Interviewer: The target is a GCN5-like N-acetyltransferase from Bacillota: MNIRKATFDDIDILIKLRIDYLLADRGNLTEDEESTIRSQLTAYYVKHINHDFIAILAEIENKVVSTAFLVISEKPANPTFITGKTGTLLNVLTYPEYRRMGVAGKVIYRIIDEAKQLGLSSIDLSATQDGKGLYEKLGFTEGKSKYTSMKLQLV

The starting design is a 92-residue minibinder: MSKKERRKYLKKEIKKVKKVLRKLNKEEQKVKKAIAKVEKIEDELKKIGTKESKKLVKKAKKIKRKLEIILKGIRKVMEPFFDLLISLYQQL

The two are predicted to dock like this:
């Protein structure tokens, strides 16, 4: 098993990994949605890969079996993210045939290592109930905030 | 040129552009990691607070600025290749 950071050579597989994740999460995409998303993904990966977007790939026999993405943000600092740099972990995907083999943990551990080297203060995520135990073993803690999350839908 | 020949040409050009961007991206990552290391050293020196450590803080800030200029330069070189690569993908 090989665990590596994606490069520009991997743009096509990164698009596939995102689409596969979205289909698993919501079941389908309309033709217009998929076309729009694929166009955005190409431009996004070209502009952001290994700048403020990192993808870690786990491969077995030249086949990607698991992945996770890290989106890096720079914000005005505060004591909870003192470097001003934070990351969001997303697109955590392990194909069914390779689950319960510790692959996802190794992928995320590698992302944590990259984040430390880049000076990120923290990594945030939204865990499914099934994923919560894995993240806790890796050192993530469930957040307790005095603040209420709010969203205004604009599209 | 046939549709098959055009796609083969485009895939070959895409591969060339990806190779250039991959090399520049690798250098960009090295510089970003170096900036993070210098920032950590700067913070440690500030905690010491001696006259000598304050001189070293100034040196660390100067090194960080030079690295930031290099980082911006690498990014500026990459930008035309972003546009080219996106355009090549759109033609596939």
């Amino acid at each position: 098993m090989n665990i590596r950071k994606a490069t520009f050579d991997d743009i096509d597989i990164l698009i596939k990994l995102r689409i596969d994740y979205l289909l698993a999460d919501r079941g389908n995409l309309t033709e217009d949605e998929e076309s729009t998303i694929r166009s955005q993904l190409t431009a996004y990966y070209v502009k952001h890969i290994n700048h403020d977007f990192i993808a870690i790939l786990a491969e077995i026999e030249n086949k990607v079996v698991s992945t996770a993405f890290l989106v890096i943000s720079e914000k005005p600092a505060n004591p909870t993210f003192i470097t001003g740099k934070t990351g969001t972990l997303l697109n955590v995907l392990t194909y069914p045939e390779y689950r319960r083999m510790g692959v996802a943990g190794k992928v995320i551990y590698r992302i944590i290592d990259e984040a430390k080297q880049l000076g990120l203060s923290s990594i945030d995520l939204s865990a499914t109930q099934d994923g919560k135990g894995l993240y806790e073993k890796l050192g993530f803690t469930e957040g307790k905030s005095k603040y209420t999350s709010m969203k205004l839908q604009l599209v | 040129m046939s549709k098959k020949e055009r796609r083969k040409y485009l895939k070959k050009e895409i591969k060339k552009v990806k190779k250039v961007l991959r090399k520049l991206n690798k250098e960009e990552q090295k510089v970003k990691k170096a900036i993070a290391k210098v920032e950590k050293i700067e913070d440690e020196l500030k905690k010491i607070g001696t006259k000598e450590s304050k001189k070293l803080v100034k040196k660390a800030k100067k090194i960080k600025r030079k690295l930031e200029i290099i980082l911006k330069g690498i990014r500026k070189v990459m930008e035309p290749f972003f546009d080219l690569l996106i355009s090549l993908y759109q033609q596939l």

Where do they meet?

Designer: The binder's first helix runs past target Phe8, Asn50 and His51 toward Leu118 and Lys85. Its second lies against target Phe8 and the helix bearing Thr42, Ala43, Val46 and Lys47. All structures and binding effects here are computed, and would need experimental confirmation.

Interviewer: Binder Glu39 forms a salt bridge with target Lys85, and Ile86 packs against target Ala43 and Val46. Are the swaps Glu39→Pro and Ile86→Met likely to make the binder stickier?

Designer: No, likely unchanged, so the starting design stays. Proline loses the bridge, while methionine also reaches target Thr42. The effects may cancel, or both may be small.

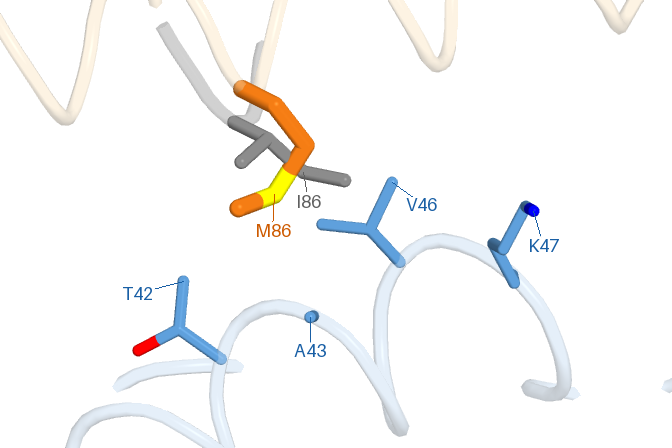
Ile86→Met beside target Thr42, Ala43 and Val46, with the old side chain gray, the new one orange and target residues blue. These views use one predicted model apiece and draw its polar contacts as dashes; some don't hold up in repeat predictions, and the text doesn't count them.

Interviewer: Lys32 hydrogen-bonds to the backbone of target His51. How does predicted affinity change with Lys32→Gln?

Designer: It rises sharply, making this variant the current lead. Glutamine keeps the bond, and a few contacts elsewhere disappear, so contacts don't explain the gain. Shedding positive charge near the target's lysines may help.

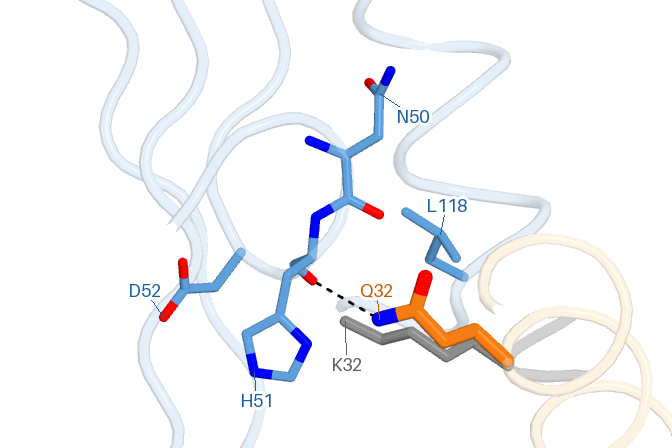
Lys32→Gln with target Asn50, His51 and Leu118.

Interviewer: Leu21 rests on target Phe8, Gln32 bonds to target His51, and Tyr89 touches target Thr42. Is a variant with Leu21→Tyr, Gln32→Asn and Tyr89→Glu predicted to be stronger than the current lead?

Designer: No, it is predicted to be far weaker, with no reliable placement on the target. Crowding at 21, shorter reach at 32 or new charge at 89 could each contribute.

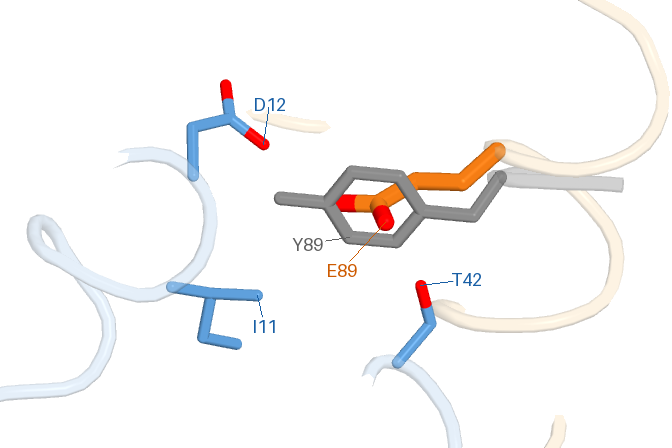
Tyr89→Glu, overlaid on the earlier pose, with target Ile11, Asp12 and Thr42.

Interviewer: Lys18 touches target Phe8, Glu28 bonds to and packs against target His51, and Phe82 meets target Val46 and Lys47. Is a variant with Lys18→Ala, Glu28→Tyr and Phe82→Met predicted to bind more tightly, and so worth synthesizing?

Designer: Yes, likely worth it, and all three enter the current lead. Ala18 and Tyr28 keep their partners, Met82 touches target Phe8 and Val46, and Gln32 gains target Leu118. Flexible methionine or an aromatic ring beside histidine may fit better, but no swap can take sole credit.

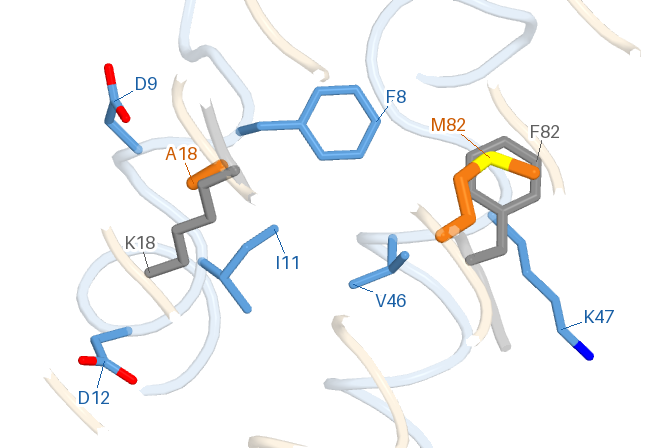
Phe82→Met and Lys18→Ala with target Phe8, Val46 and Lys47.

Interviewer: Arg22 touches target Thr7 and forms a salt bridge with Asp9. Gln32 meets target His51 and Leu118, and Ile86 covers target Ala43, Val46 and Lys47. Do Arg22→Tyr, Gln32→Arg and Ile86→Leu leave predicted affinity intact?

Designer: No, predicted affinity drops steeply, and no convincing complex emerges. Tyrosine cannot form that salt bridge and arginine restores positive charge at 32; either might hurt.

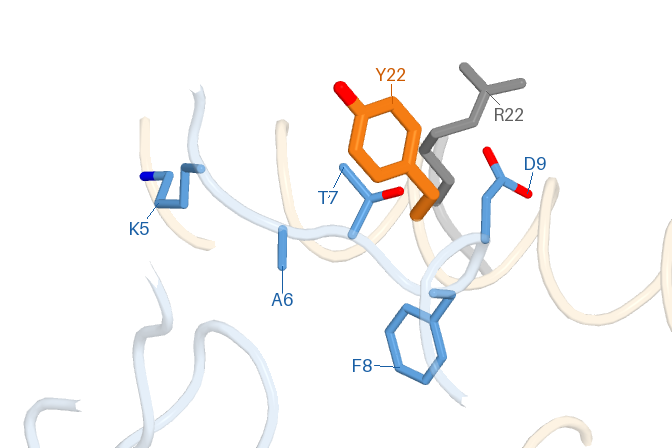
Arg22→Tyr, overlaid on the earlier pose, with target Thr7, Phe8 and Asp9.

Interviewer: Ala18 and Leu21 both touch target Phe8, and Ala36 sits against target Leu118. Does a variant with Ala18→Met, Leu21→Ile and Ala36→Lys outperform the current lead?

Designer: No, it is expected to underperform badly, and its position is uncertain. One possibility is that a long, charged lysine fits poorly where alanine met the target's leucine.

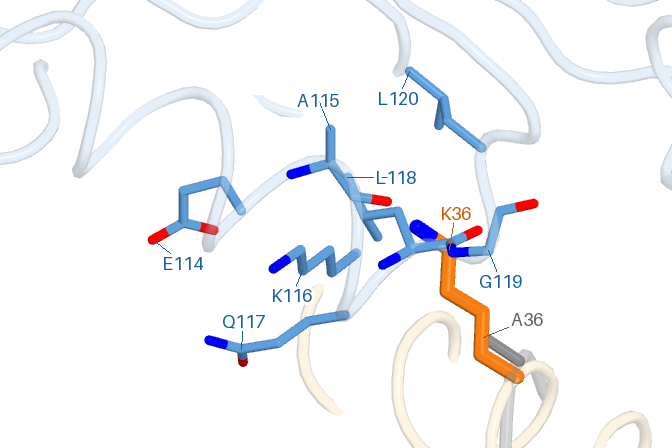
Ala36→Lys, overlaid on the earlier pose, with target Glu114, Gln117 and Leu118.

Interviewer: Asn25 touches target Phe8, Gln32 meets target His51 and Leu118, and Ile86 lies on the target helix around Val46. Are Asn25→Arg, Gln32→Arg and Ile86→Thr likely to make it stickier?

Designer: No, likely much less sticky. The binder shifts: Arg25 meets target His51, Thr86 keeps only target Ala43, and Tyr28 loses its hydrogen bond. Arg32 lands near target Lys85, suggesting repulsion is part of the cost.

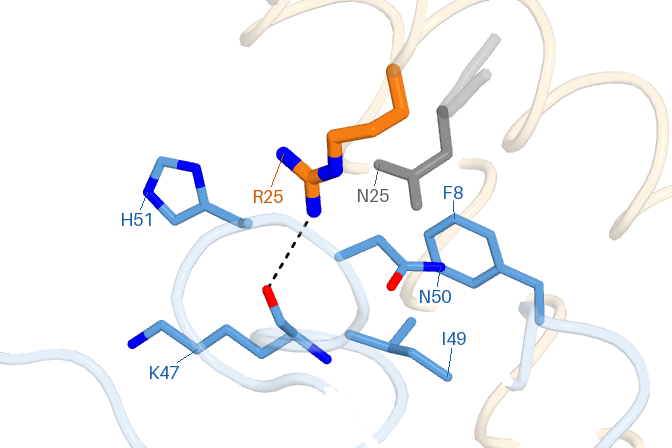
Asn25→Arg with target Phe8, Asn50 and His51.

Interviewer: Gln29 hydrogen-bonds to target Lys5 and packs against Asn50. Describe the change in predicted affinity from Gln29→Lys.

Designer: It falls sharply. Lys29 bonds to the backbone of target Asn50, but Tyr28 and Gln32 lose their hold on target His51. Lysine cannot accept a hydrogen bond from target Lys5 and probably repels it, unsettling its neighbours.

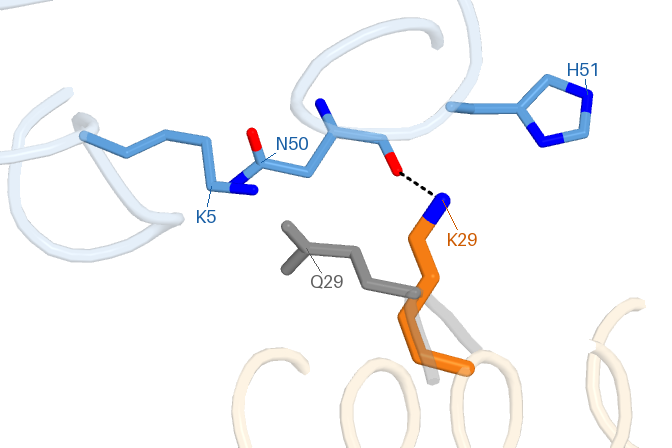
Gln29→Lys with target Lys5, Asn50 and His51.

Interviewer: Leu21 touches target Phe8. Arg75 bonds to the backbone of target Lys47 and rests on His51, while Tyr89 covers target Ile11, Asp12 and Thr42. Are Leu21→Ala, Arg75→Ile and Tyr89→Ile expected to give a stronger binder?

Designer: No, a far weaker one in the prediction. Ala21 still touches target Phe8, but Ile75 loses the backbone bond and Ile89 keeps only target Thr42. All three side chains shrink, so lost reach is a plausible cause.

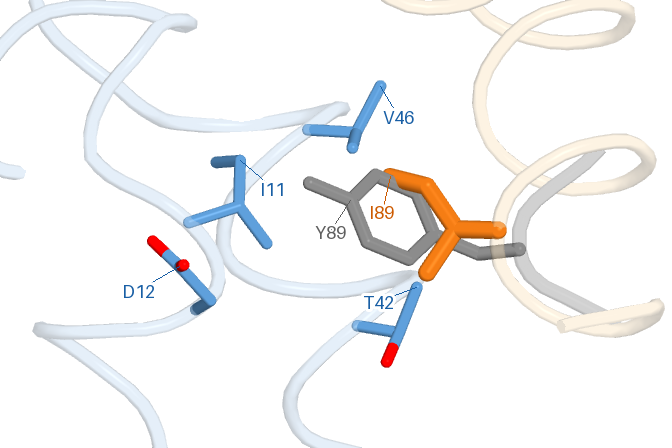
Tyr89→Ile with target Ile11, Asp12 and Thr42.

Interviewer: Asn25 lies against target Phe8, and binder Asp43 has no steady partner. Is a variant with Asn25→Ser and Asp43→Ile worth synthesizing?

Designer: Yes, it is predicted to bind more tightly and becomes the current lead. Ser25 keeps target Phe8, and Ile43 just grazes target Thr83. Those contacts explain little, though a smaller residue may sit more easily beside the ring.

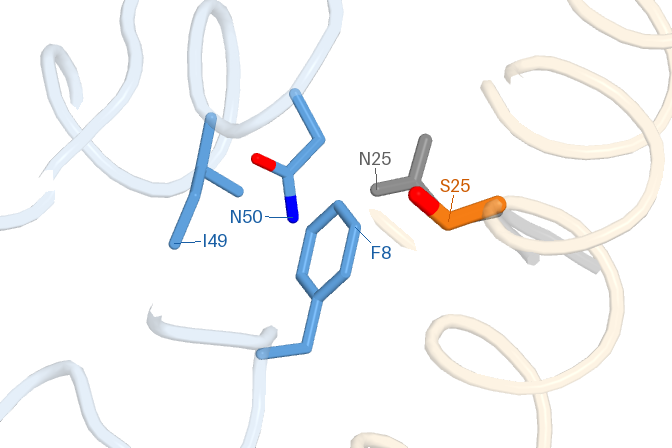
Asn25→Ser with target Phe8, Ile49 and Asn50.

Interviewer: Glu39 still pairs with target Lys85. Does Glu39→Tyr leave computed affinity intact?

Designer: Yes, predicted affinity is intact, and the current lead stays. Tyrosine trades the salt bridge for a hydrogen bond to the backbone of target Ile82.

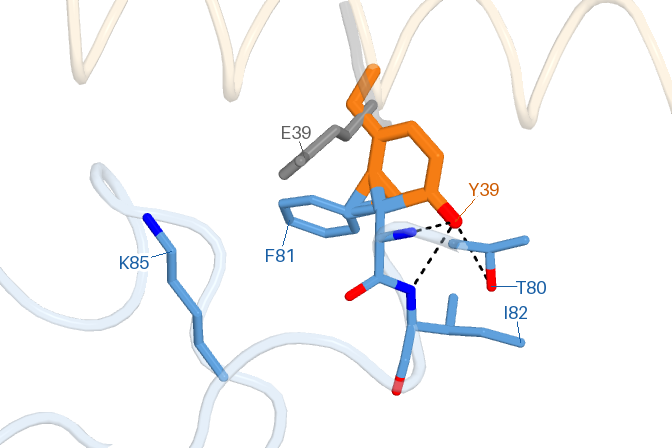
Glu39→Tyr with target Ile82 and Lys85.

Interviewer: At the same salt bridge, does Glu39→Ala outperform the current lead?

Designer: No, they are expected to perform alike, so Glu39 remains. Alanine makes no steady contact, which suggests the bridge contributes little, as is common when water competes for the charges.

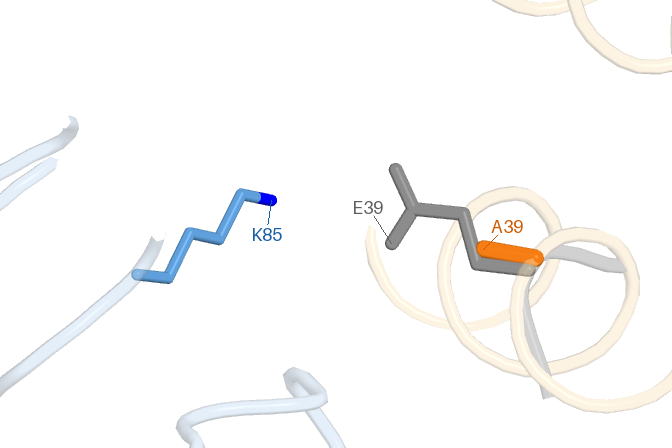
Glu39→Ala with target Lys85.

Interviewer: Binder Leu85 packs against target Val46. Is Leu85→Trp likely to make it stickier?

Designer: No, likely less sticky. Tryptophan adds target Ile11 and Thr42, but Tyr89 loses its contact with that isoleucine. The large ring may compete with its neighbour for space.

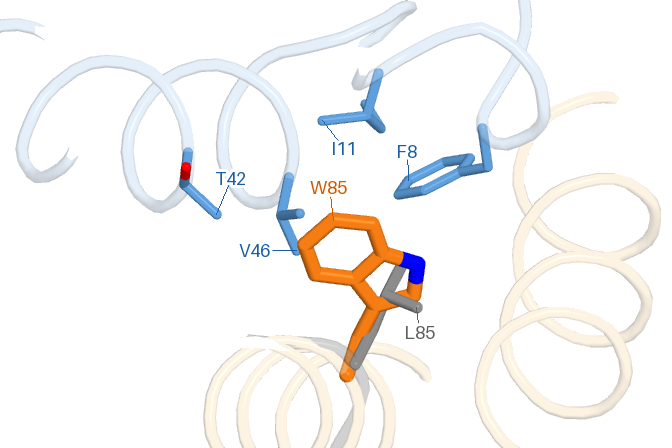
Leu85→Trp with target Ile11, Thr42 and Val46.

Interviewer: Leu21 meets target Phe8, and Ile86 covers target Ala43, Val46 and Lys47. What happens to predicted affinity with Leu21→Met and Ile86→Thr?

Designer: It falls. Met21 keeps target Phe8, while Thr86 only brushes target Val46. Reduced nonpolar packing could be responsible, though the methionine may matter too.

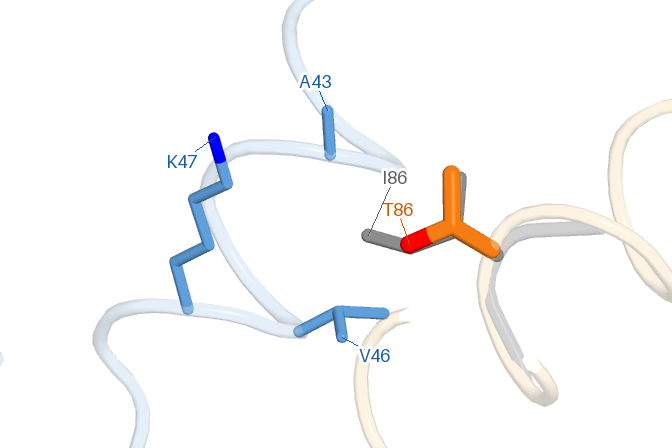
Ile86→Thr with target Ala43, Val46 and Lys47.

Interviewer: Ala18 touches target Phe8, Arg22 meets target Thr7 and Asp9, and Ile86 covers the same helical patch. Is a variant with Ala18→Lys, Arg22→Lys and Ile86→Gln expected to be stronger?

Designer: No, it is predicted to be equivalent and isn't adopted. Both lysines preserve the contacts, including the salt bridge. Gln86 keeps only target Ala43, so reduced packing here isn't always costly; perhaps Tyr89's new hydrogen bond to target Asp12 compensates.

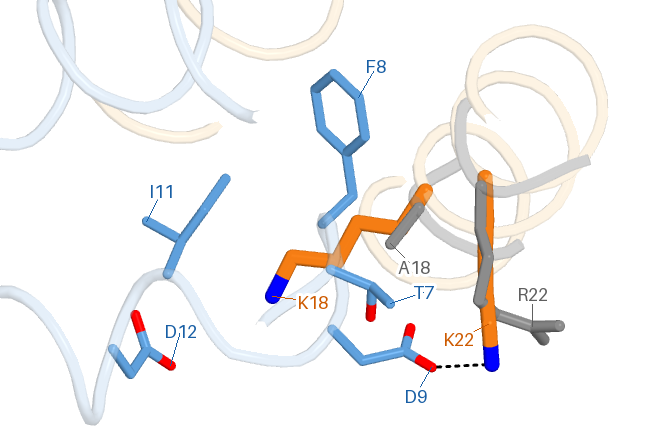
Arg22→Lys and Ala18→Lys with target Thr7, Phe8 and Asp9.

Interviewer: Tyr28 bonds to and packs against target His51. Is Tyr28→Gln worth synthesizing?

Designer: Probably not; predicted binding looks unchanged. Glutamine still leans on target His51 and bonds to the backbone of Asn50, so an aromatic ring seems optional.

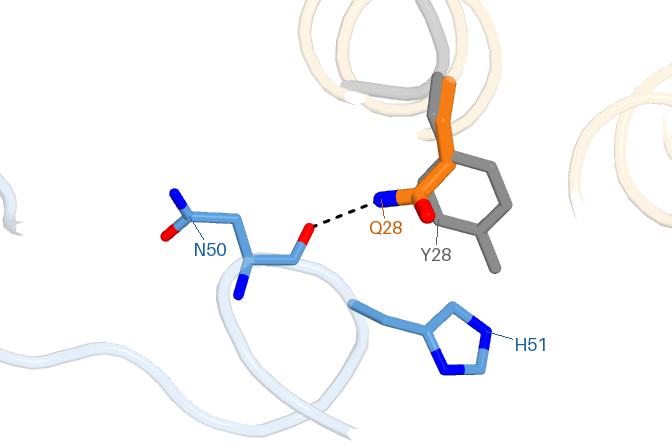
Tyr28→Gln with target Asn50 and His51.

Interviewer: Which design comes out best?

Designer: The one carrying Lys18→Ala, Asn25→Ser, Glu28→Tyr, Lys32→Gln, Asp43→Ile and Phe82→Met. It has a confidently modelled interface and is predicted to bind far better than the start: MSKKERRKYLKKEIKKVAKVLRKLSKEYQKVQKAIAKVEKIEIELKKIGTKESKKLVKKAKKIKRKLEIILKGIRKVMEPFMDLLISLYQQL

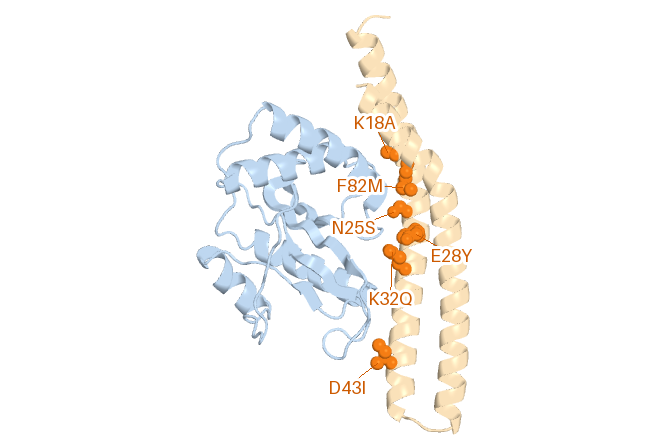
The final complex, with the target pale blue, the binder pale orange and changed side chains as orange spheres.

Interviewer: What does this target want from a binder?

Designer: The clearest predicted preference is for neutral, hydrogen-bonding glutamines at binder 29 and 32, facing target Lys5, Asn50 and His51. Lysine is disfavored at both. Tyrosine or glutamine serves at 28, and 39 is tolerant.

The predictions also favor covering target Phe8 with Ala18, Leu21, Ser25 and Met78, and the helix around target Val46 with medium-sized nonpolar Met82, Leu85 and Ile86. Avoid tryptophan at 85, and be wary of threonine at 86. Keeping a positive charge at 22 for target Asp9, small Ala36 against target Leu118, and the reach of Arg75 and Tyr89 looks prudent, though that evidence comes from combined swaps.